Mutations in a minibinder against a Rhodococcus metallo-beta-lactamase domain-containing protein

The target was a metallo-beta-lactamase domain-containing protein from Rhodococcus.

Target sequence: MASSSRTCTAITSPTWSTSSGCPAGHRPTRSATLVPHGPVYPSLAYRFDTEDGAVTFSGDTAKSPNVVRLARGSDILVHEVIDVDFYAQTSGPALVEHMIQAHTTAQDVGRVATDADVRQVVLSHIGPGDPRQVTDDQWERGVKSTFAGTVTVGHDLVRIGVGQRR

Starting binder sequence: MDPIRFDLYPDDTPHPRLRAVLRSLGDPAVVELASVSERYLRLRLAAGRVLDIDFSGDPPRVRVVRAR

A model of the two together, with the target as the first chain:
């Protein structure tokens, strides 16, 4: 596939590959690091740098300085999130301790985003996922308690483009 | 397929035995992700070496070998 502005901006494509038409100086860069996810290993975060901007994906992870370092200066941080208060009330404190070792609260997502100096957070892999249990406004407020930038609560079919206004 | 750079942060690596191996390797050279699967991580190190990590057991098995 020949390099084009579409190729450089479509980092969300699962089959994206280098084409002979893409100049070497415009080739997207991919980076990864190991993140904590309770007993599950390996768990990785990924970063994609394109001429249109940078996006970092946390993957499934507890709060991690590795995500801060990988995401530093990204335009968008796509981060997982859980609501520990919801699970404490519905499942009990033992599960909450396990979840904190494997996942990240909204307040901590905001701290990661702030420390990494990203412009926008997109929440993905949200637990609980039912907006009647924890609303989008609750997720946004949690992240914004520690982060001043734009927060988008992701849902399945939501498309986020790098270098585009969401 | 372009190589995926792997950022090593020994002091912040969450797994104690992996952290110890990373510290023993010294200077953080440019490292690539060679492969990843459900229980295995393989990293390409400088000087033709490979860090091969098998997470199937506890503790994980960590080896540094020559490439190939």
């Amino acid at each position: 596939m020949a390099s084009s502005s579409r190729t450089c901006t479509a980092i969300t494509s699962p089959t994206w590959s280098t084409s002979s038409g893409c100049p070497a100086g415009h080739r997207p860069t991919r980076s990864a690091t190991l993140v904590p996810h309770g007993p599950v290993y390996p768990s990785l975060a990924y970063r994609f740098d394109t001429e249109d901007g940078a996006v970092t994906f946390s993957g499934d992870t507890a709060k991690s300085p590795n995500v801060v370092r990988l995401a530093r200066g990204s335009d968008i941080l796509v981060h997982e999130v859980i609501d520990v208060d919801f699970y404490a009330q519905t499942s009990g404190p033992a599960l909450v301790e396990h979840m904190i070792q494997a996942h990240t609260t909204a307040q901590d997502v905001g701290r990661v985003a702030t420390d990494a100096d990203v412009r926008q957070v997109v929440l993905s892999h949200i637990g609980p996922g039912d907006p009647r249990q924890v609303t989008d406004d609750q997720w946004e407020r949690g992240v914004k308690s520690t982060f001043a930038g734009t927060v988008t609560v992701g849902h399945d079919l939501v498309r986020i483009g790098v270098g585009q206004r969401r | 397929m372009d190589p995926i750079r792997f950022d090593l942060y020994p002091d912040d690596t969450p797994h104690p035995r992996l952290r110890a191996v990373l510290r023993s390797l010294g200077d953080p050279a440019v490292v690539e992700l060679a492969s990843v699967s459900e229980r295995y991580l393989r990293l390409r190190l400088a000087a033709g070496r490979v860090l091969d990590i098998d997470f199937s057991g506890d503790p994980p098995r960590v080896r540094v070998v020559r490439a190939r």

All structures and binding effects described here were computed, and none was measured.

The first variant was D2->Q/D7->F/R39->L. Binder D2 had formed a salt bridge with target R27 and a backbone hydrogen bond to target R30. D7, in the first strand, had hydrogen-bonded to target A32 and T33, and R39 had only grazed target Y41 and P42. Predicted affinity was essentially unchanged, so the starting design remained the baseline. Q2 lost the salt bridge, while F7 kept the backbone hydrogen bonds and leaned on target S31. Losses and gains may have cancelled.

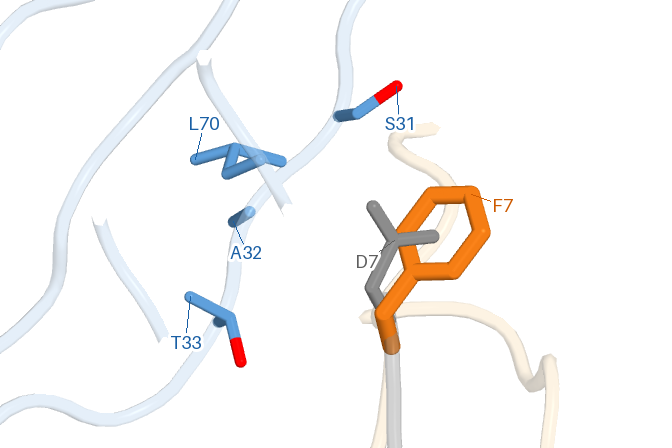
D7->F near target S31, A32 and T33, with the old side chain in gray, the new one in orange and target residues in blue. These views use one predicted model apiece and draw its polar contacts as dashes; the discussion ignores those that don't recur across predictions.

I4->L altered a binder loop residue that had rested against target R30 and S31. Computed binding went down sharply, and the variant could not be placed reliably on the target. Since the two side chains are isomers, the site probably depended on shape, perhaps on isoleucine's branch close to the backbone.

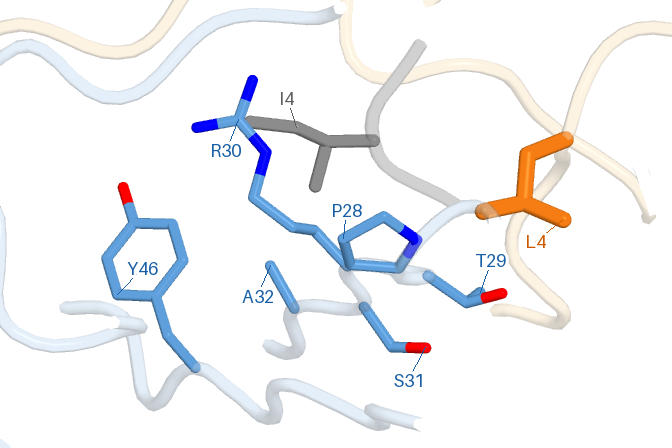
I4->L near target R30, S31 and A32, with the variant laid onto the baseline's pose.

F6->H replaced a first-strand ring that had lain across target A32, T33, L34 and L44. The predicted effect was strongly negative, and the binding pose became uncertain. Histidine's polar nitrogens were probably a poor match for this largely nonpolar patch.

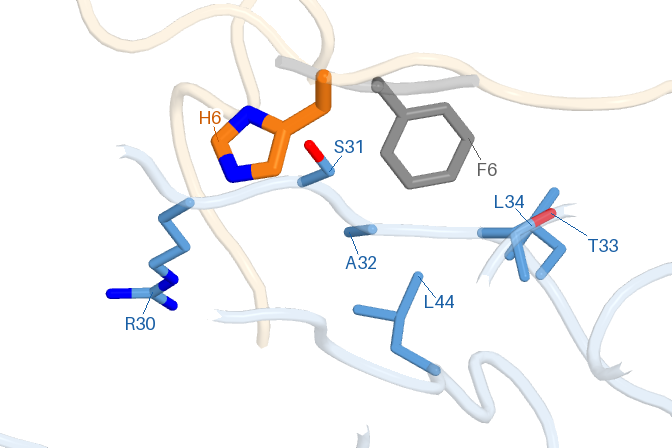
F6->H near target A32, T33, L34 and L44.

D2->Y exchanged the binder aspartate paired with target R27 for an aromatic residue. This variant was predicted to bind worse. Y2 still lay against R27, but the salt bridge and the hydrogen bond to target R30 disappeared, and binder R5 lost its packing on target S31. The glutamine variant had shed the same interactions without a net cost, so tyrosine's bulk may have mattered as well.

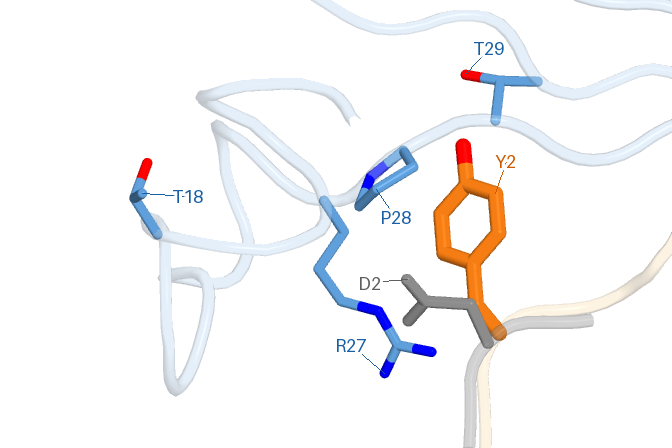
D2->Y near target R27, P28 and T29.

P3->R/Y9->H/L41->Y changed binder residues at separate sites. P3 had brushed target R30, Y9 had rested on the target helix at N66 and R69, and L41, in the third strand, had contacted target P42. Predicted affinity decreased greatly, with no dependable pose. A looser loop or crowding near P42 could have contributed, but no single mutation could be blamed.

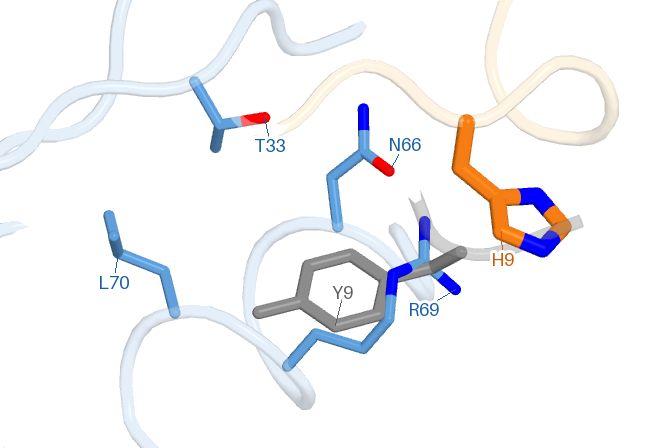
Y9->H near target N66, R69 and L70.

T13->V swapped a hydroxyl for a methyl group at a binder loop position just within reach of target L34. The mutation was computed to be favorable and was carried forward in a new baseline. V13 remained only lightly in contact with L34, and binder Y9 lost its packing on target N66, so the contacts did not explain the gain. A nonpolar group of similar shape may simply have suited the leucine's surroundings better.

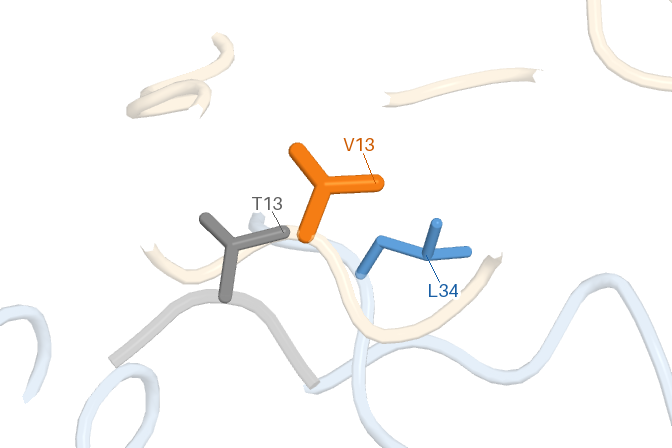
T13->V beside target L34.

D12->W replaced a binder loop residue that had touched target P65, made a backbone hydrogen bond to target N66 and formed a salt bridge with target R69. Computed binding went down. W12 merely skimmed N66, and a new hydrogen bond from binder R39 to the backbone of target Y41 evidently did not compensate. A small acidic residue seemed better suited to this arginine-bearing helix than a large neutral ring.

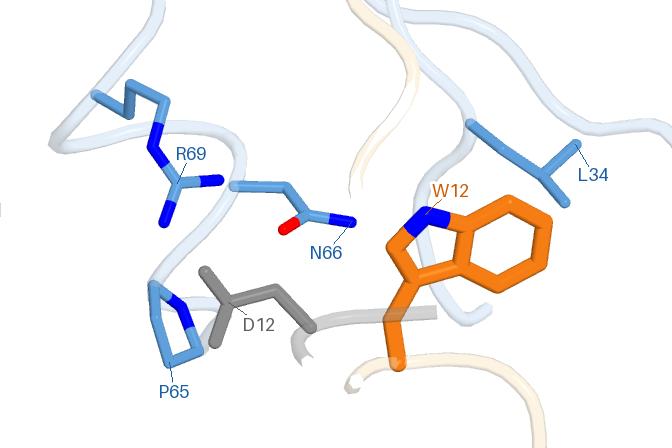
D12->W near target P65, N66 and R69.

E38->I changed a binder loop residue on the fringe of target Y41 and P42. The variant was predicted to bind much worse. I38 was just as peripheral, leaving the result unexplained by contacts. A branched, nonpolar residue may have been awkward in the turn between the binder's second and third strands.

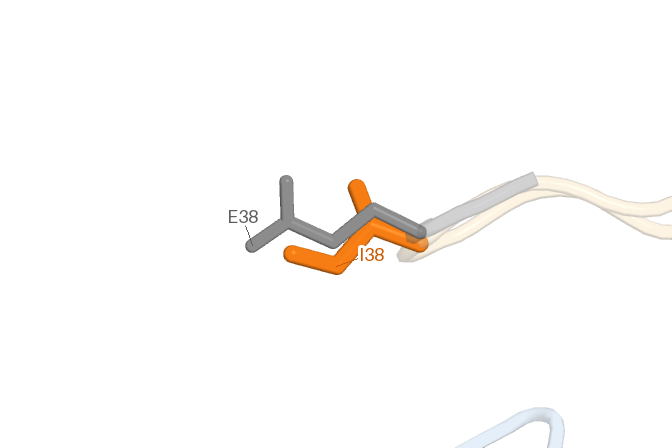
E38->I, with no target residue close enough to be drawn.

P14->D concerned a binder loop proline that had nestled against target L34 and P36. Predicted affinity decreased steeply. D14 gained a hydrogen bond to target Y41 but gave up that packing. The likely costs were a charge beside nonpolar side chains and the loss of proline's restraint on the loop.

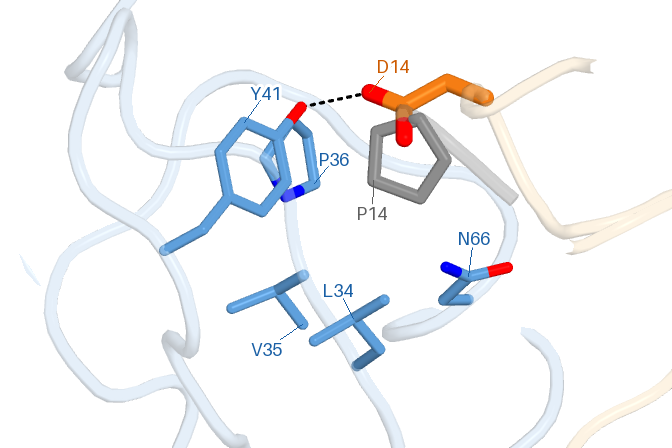
P14->D near target L34, V35, P36 and Y41.

F6->Y added a hydroxyl to the binder ring covering target A32, T33, L34 and L44. It was computed to be highly unfavorable, and no trustworthy pose emerged. Together with the histidine result, this suggested that the patch tolerated polar groups poorly, although tyrosine's extra length could also have interfered.

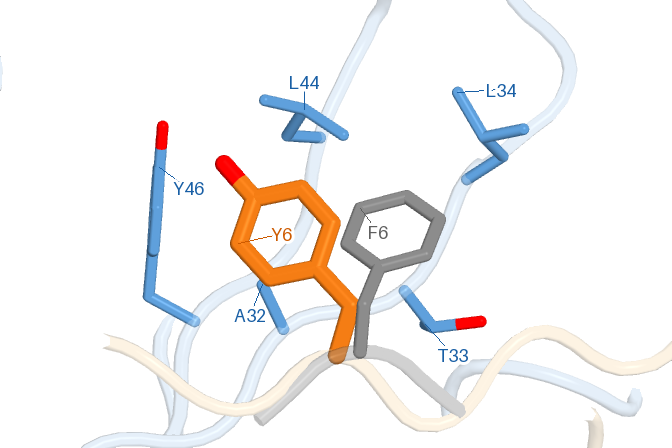
F6->Y near target A32, L34, L44 and Y46.

I4->Y enlarged the binder side chain lying against target R30 and S31. Computed binding went down by a wide margin. Y4 kept those neighbors and also reached target Y46 and F48. Farther away, binder Y9 regained target N66, while binder D12 picked up hydrogen bonds to target S64 and N66 but lost its salt bridge with target R69. The ring may have shifted the binder out of its preferred seating. Like leucine, it lacked isoleucine's branch near the backbone.

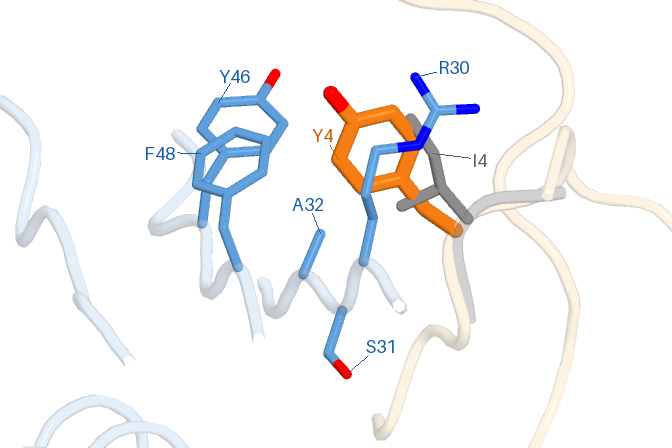
I4->Y near target R30, S31, Y46 and F48.

In R5->S/V36->F/F55->Y, binder R5 had paired its backbone with target R30 and A32 and touched target S31. V36, in the second strand, had sat on target P42 and L44, and the loop residue F55 on target Y41 and P42. The predicted effect was negative and large, and the complex could not be modelled with confidence. Serine may have weakened the strand, or the larger residues may have crowded P42, but these effects were not separated.

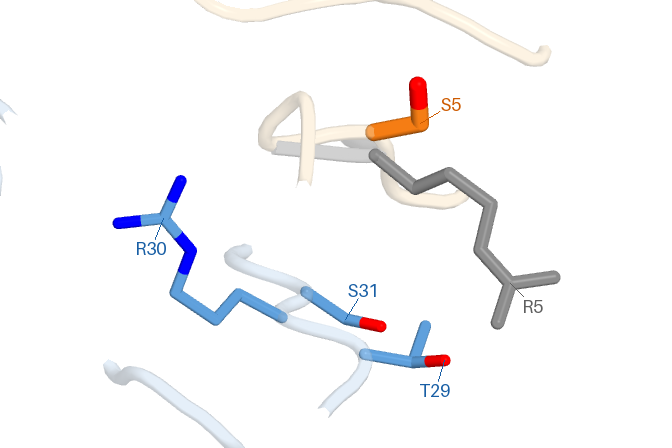
R5->S near target T29, R30 and S31, with the variant laid onto the baseline's pose.

F55->I substituted an aliphatic side chain for the binder ring resting on target Y41 and P42. This variant was predicted to bind far worse, and its position on the target was unresolved. Flat aromatic faces pack well against tyrosine and proline, and isoleucine probably could not reproduce that fit.

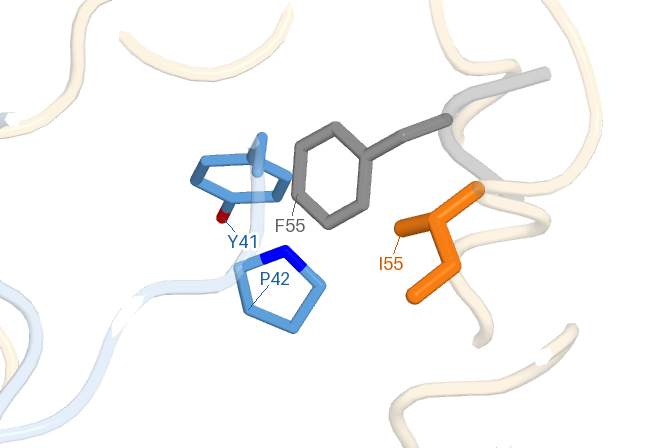
F55->I near target Y41 and P42.

D2->P/F6->I/Y9->P followed. Binder D2 had held target R27 by a salt bridge and target R30 by a backbone hydrogen bond, F6 had covered the patch from target A32 to L34 along with L44, and Y9 had leaned on target R69. Predicted affinity increased, and all three mutations joined V13 in the baseline. P2 only grazed R30, I6 packed against A32 alone, and P9 had no persistent target contact. Binder I4 gained A32, but R5 lost its packing on target S31 and D7 lost its backbone hydrogen bonds.

This leaner interface did not account for the improvement. The prolines may have stiffened their loops, and isoleucine is nonpolar and favors strands, but no mutation could be credited individually. Position 6 evidently did not require a ring in this setting.

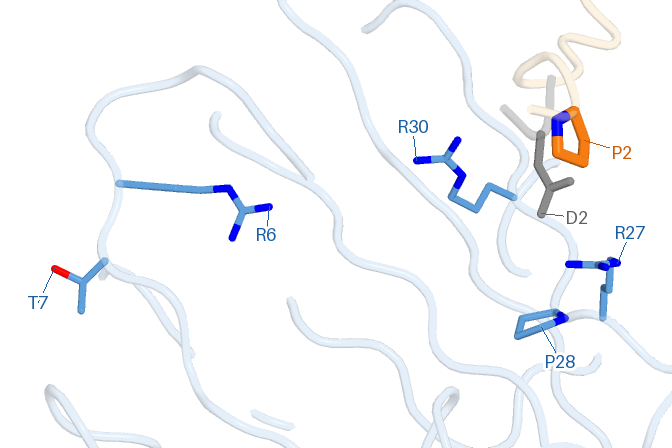
D2->P near target R27, P28 and R30.

D7->E lengthened a binder side chain that now lay only loosely near target A32 and R69. Computed binding went down substantially. E7 restored the backbone hydrogen bonds to A32 and target T33, while binder P9 reached target N66 and binder P14 reached target Y41. However, the binder lost the contacts of I4 with A32, D12 with N66 and P14 with target L34. Longer strand pairing may have come at the expense of a better fit on either side.

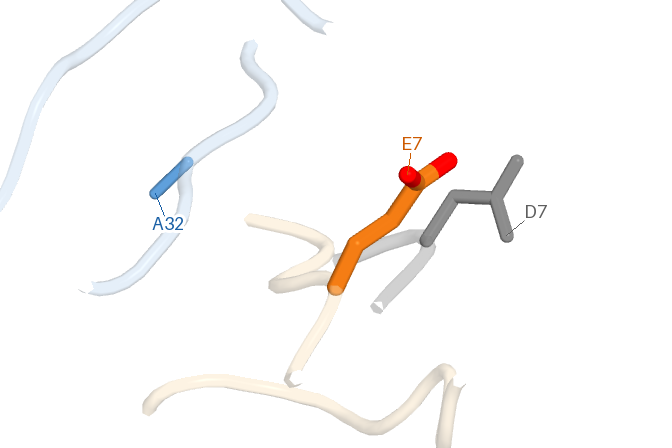
D7->E beside target A32.

I6->V/E38->I/R39->K trimmed the binder residue packed against target A32 and changed two loop residues at the edge of target Y41 and P42. The combination was computed to be unfavorable. V6 scarcely reached A32, I38 had no lasting target contact and K39 stayed peripheral, although binder D7 regained its hydrogen bond to target T33 and binder L41 reached target L34. Thinner packing may have contributed, but E38->I had already been predicted to be costly alone, so valine could not be singled out.

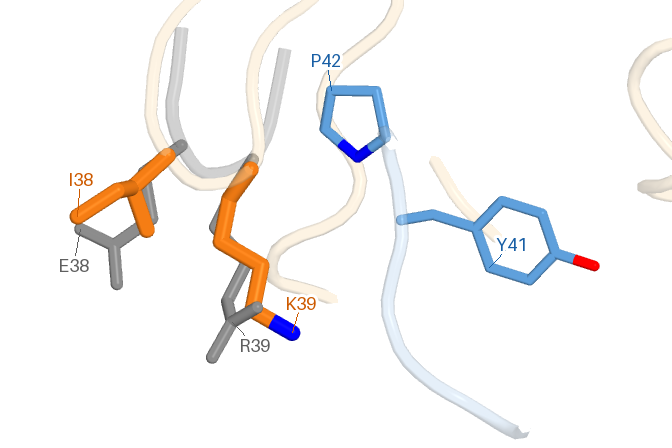
R39->K and E38->I near target Y41 and P42.

M1->P/D27->A changed the binder's N-terminal residue, which had brushed target R30, and a loop aspartate with no regular target contact. The predicted effect was positive, and this variant became the baseline. Neither new residue touched the target consistently. Binder L41 gained packing on target L34, but that contact had also appeared in the preceding variant and was a doubtful explanation. An indirect effect on the binder's conformation or charge was possible, from either mutation or both.

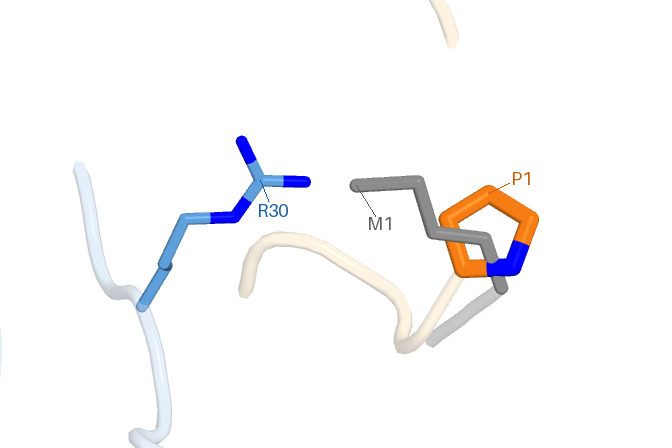
M1->P near target R30.

L33->I/V36->E altered the binder's second strand, where L33 had rested on target L44 and Y46, and V36 on target L44. Predicted affinity decreased drastically, and no reliable pose was found. Placing a charge against leucine was a plausible cause, although the changed branching at position 33 could also have disturbed the fit.

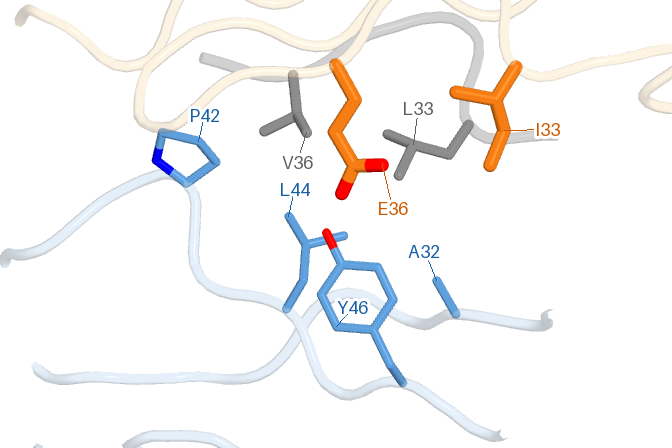
L33->I and V36->E near target P42, L44 and Y46, with the variant laid onto the baseline's pose.

The best design overall carried M1->P/D2->P/F6->I/Y9->P/T13->V/D27->A. It was predicted to bind far better than the starting design, and its interface was modelled with confidence.

Final binder sequence: PPPIRIDLPPDDVPHPRLRAVLRSLGAPAVVELASVSERYLRLRLAAGRVLDIDFSGDPPRVRVVRAR

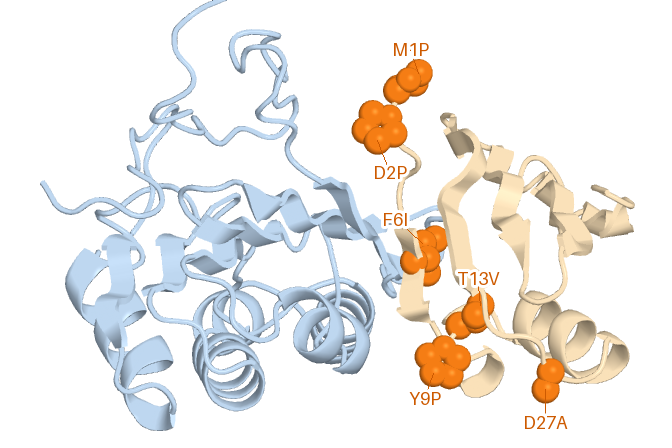
The final complex, with the target in pale blue, the binder in pale orange and side chains that differ from the start as orange spheres.

The predictions favored a binder that paired a short strand with target R30 and A32, here through the backbone of R5, and flanked it with compact nonpolar side chains. At binder position 4, isoleucine was strongly preferred to leucine or tyrosine. Position 6 accepted phenylalanine or, alongside other mutations, isoleucine, whereas polar rings were disfavored.

Nonpolar residues carried most of the remaining modelled interface. Binder L8, P14 and L41 covered target L34, binder L33 and V36 covered target L44, and binder H15, L41 and F55 met target Y41 or P42. The predictions favored keeping proline at 14 and phenylalanine at 55, with valine at 13 and an aspartate at 12 to pair with target R69. The prolines at binder positions 1, 2 and 9 and the alanine at 27 were supported only in combination.

The predictions argued against a charge at binder position 14 and, less certainly, at 36, and against tyrosine at 2, glutamate at 7, tryptophan at 12 and isoleucine at 38. They favored preserving the close nonpolar fit and the R69 salt bridge over reaching for additional contacts.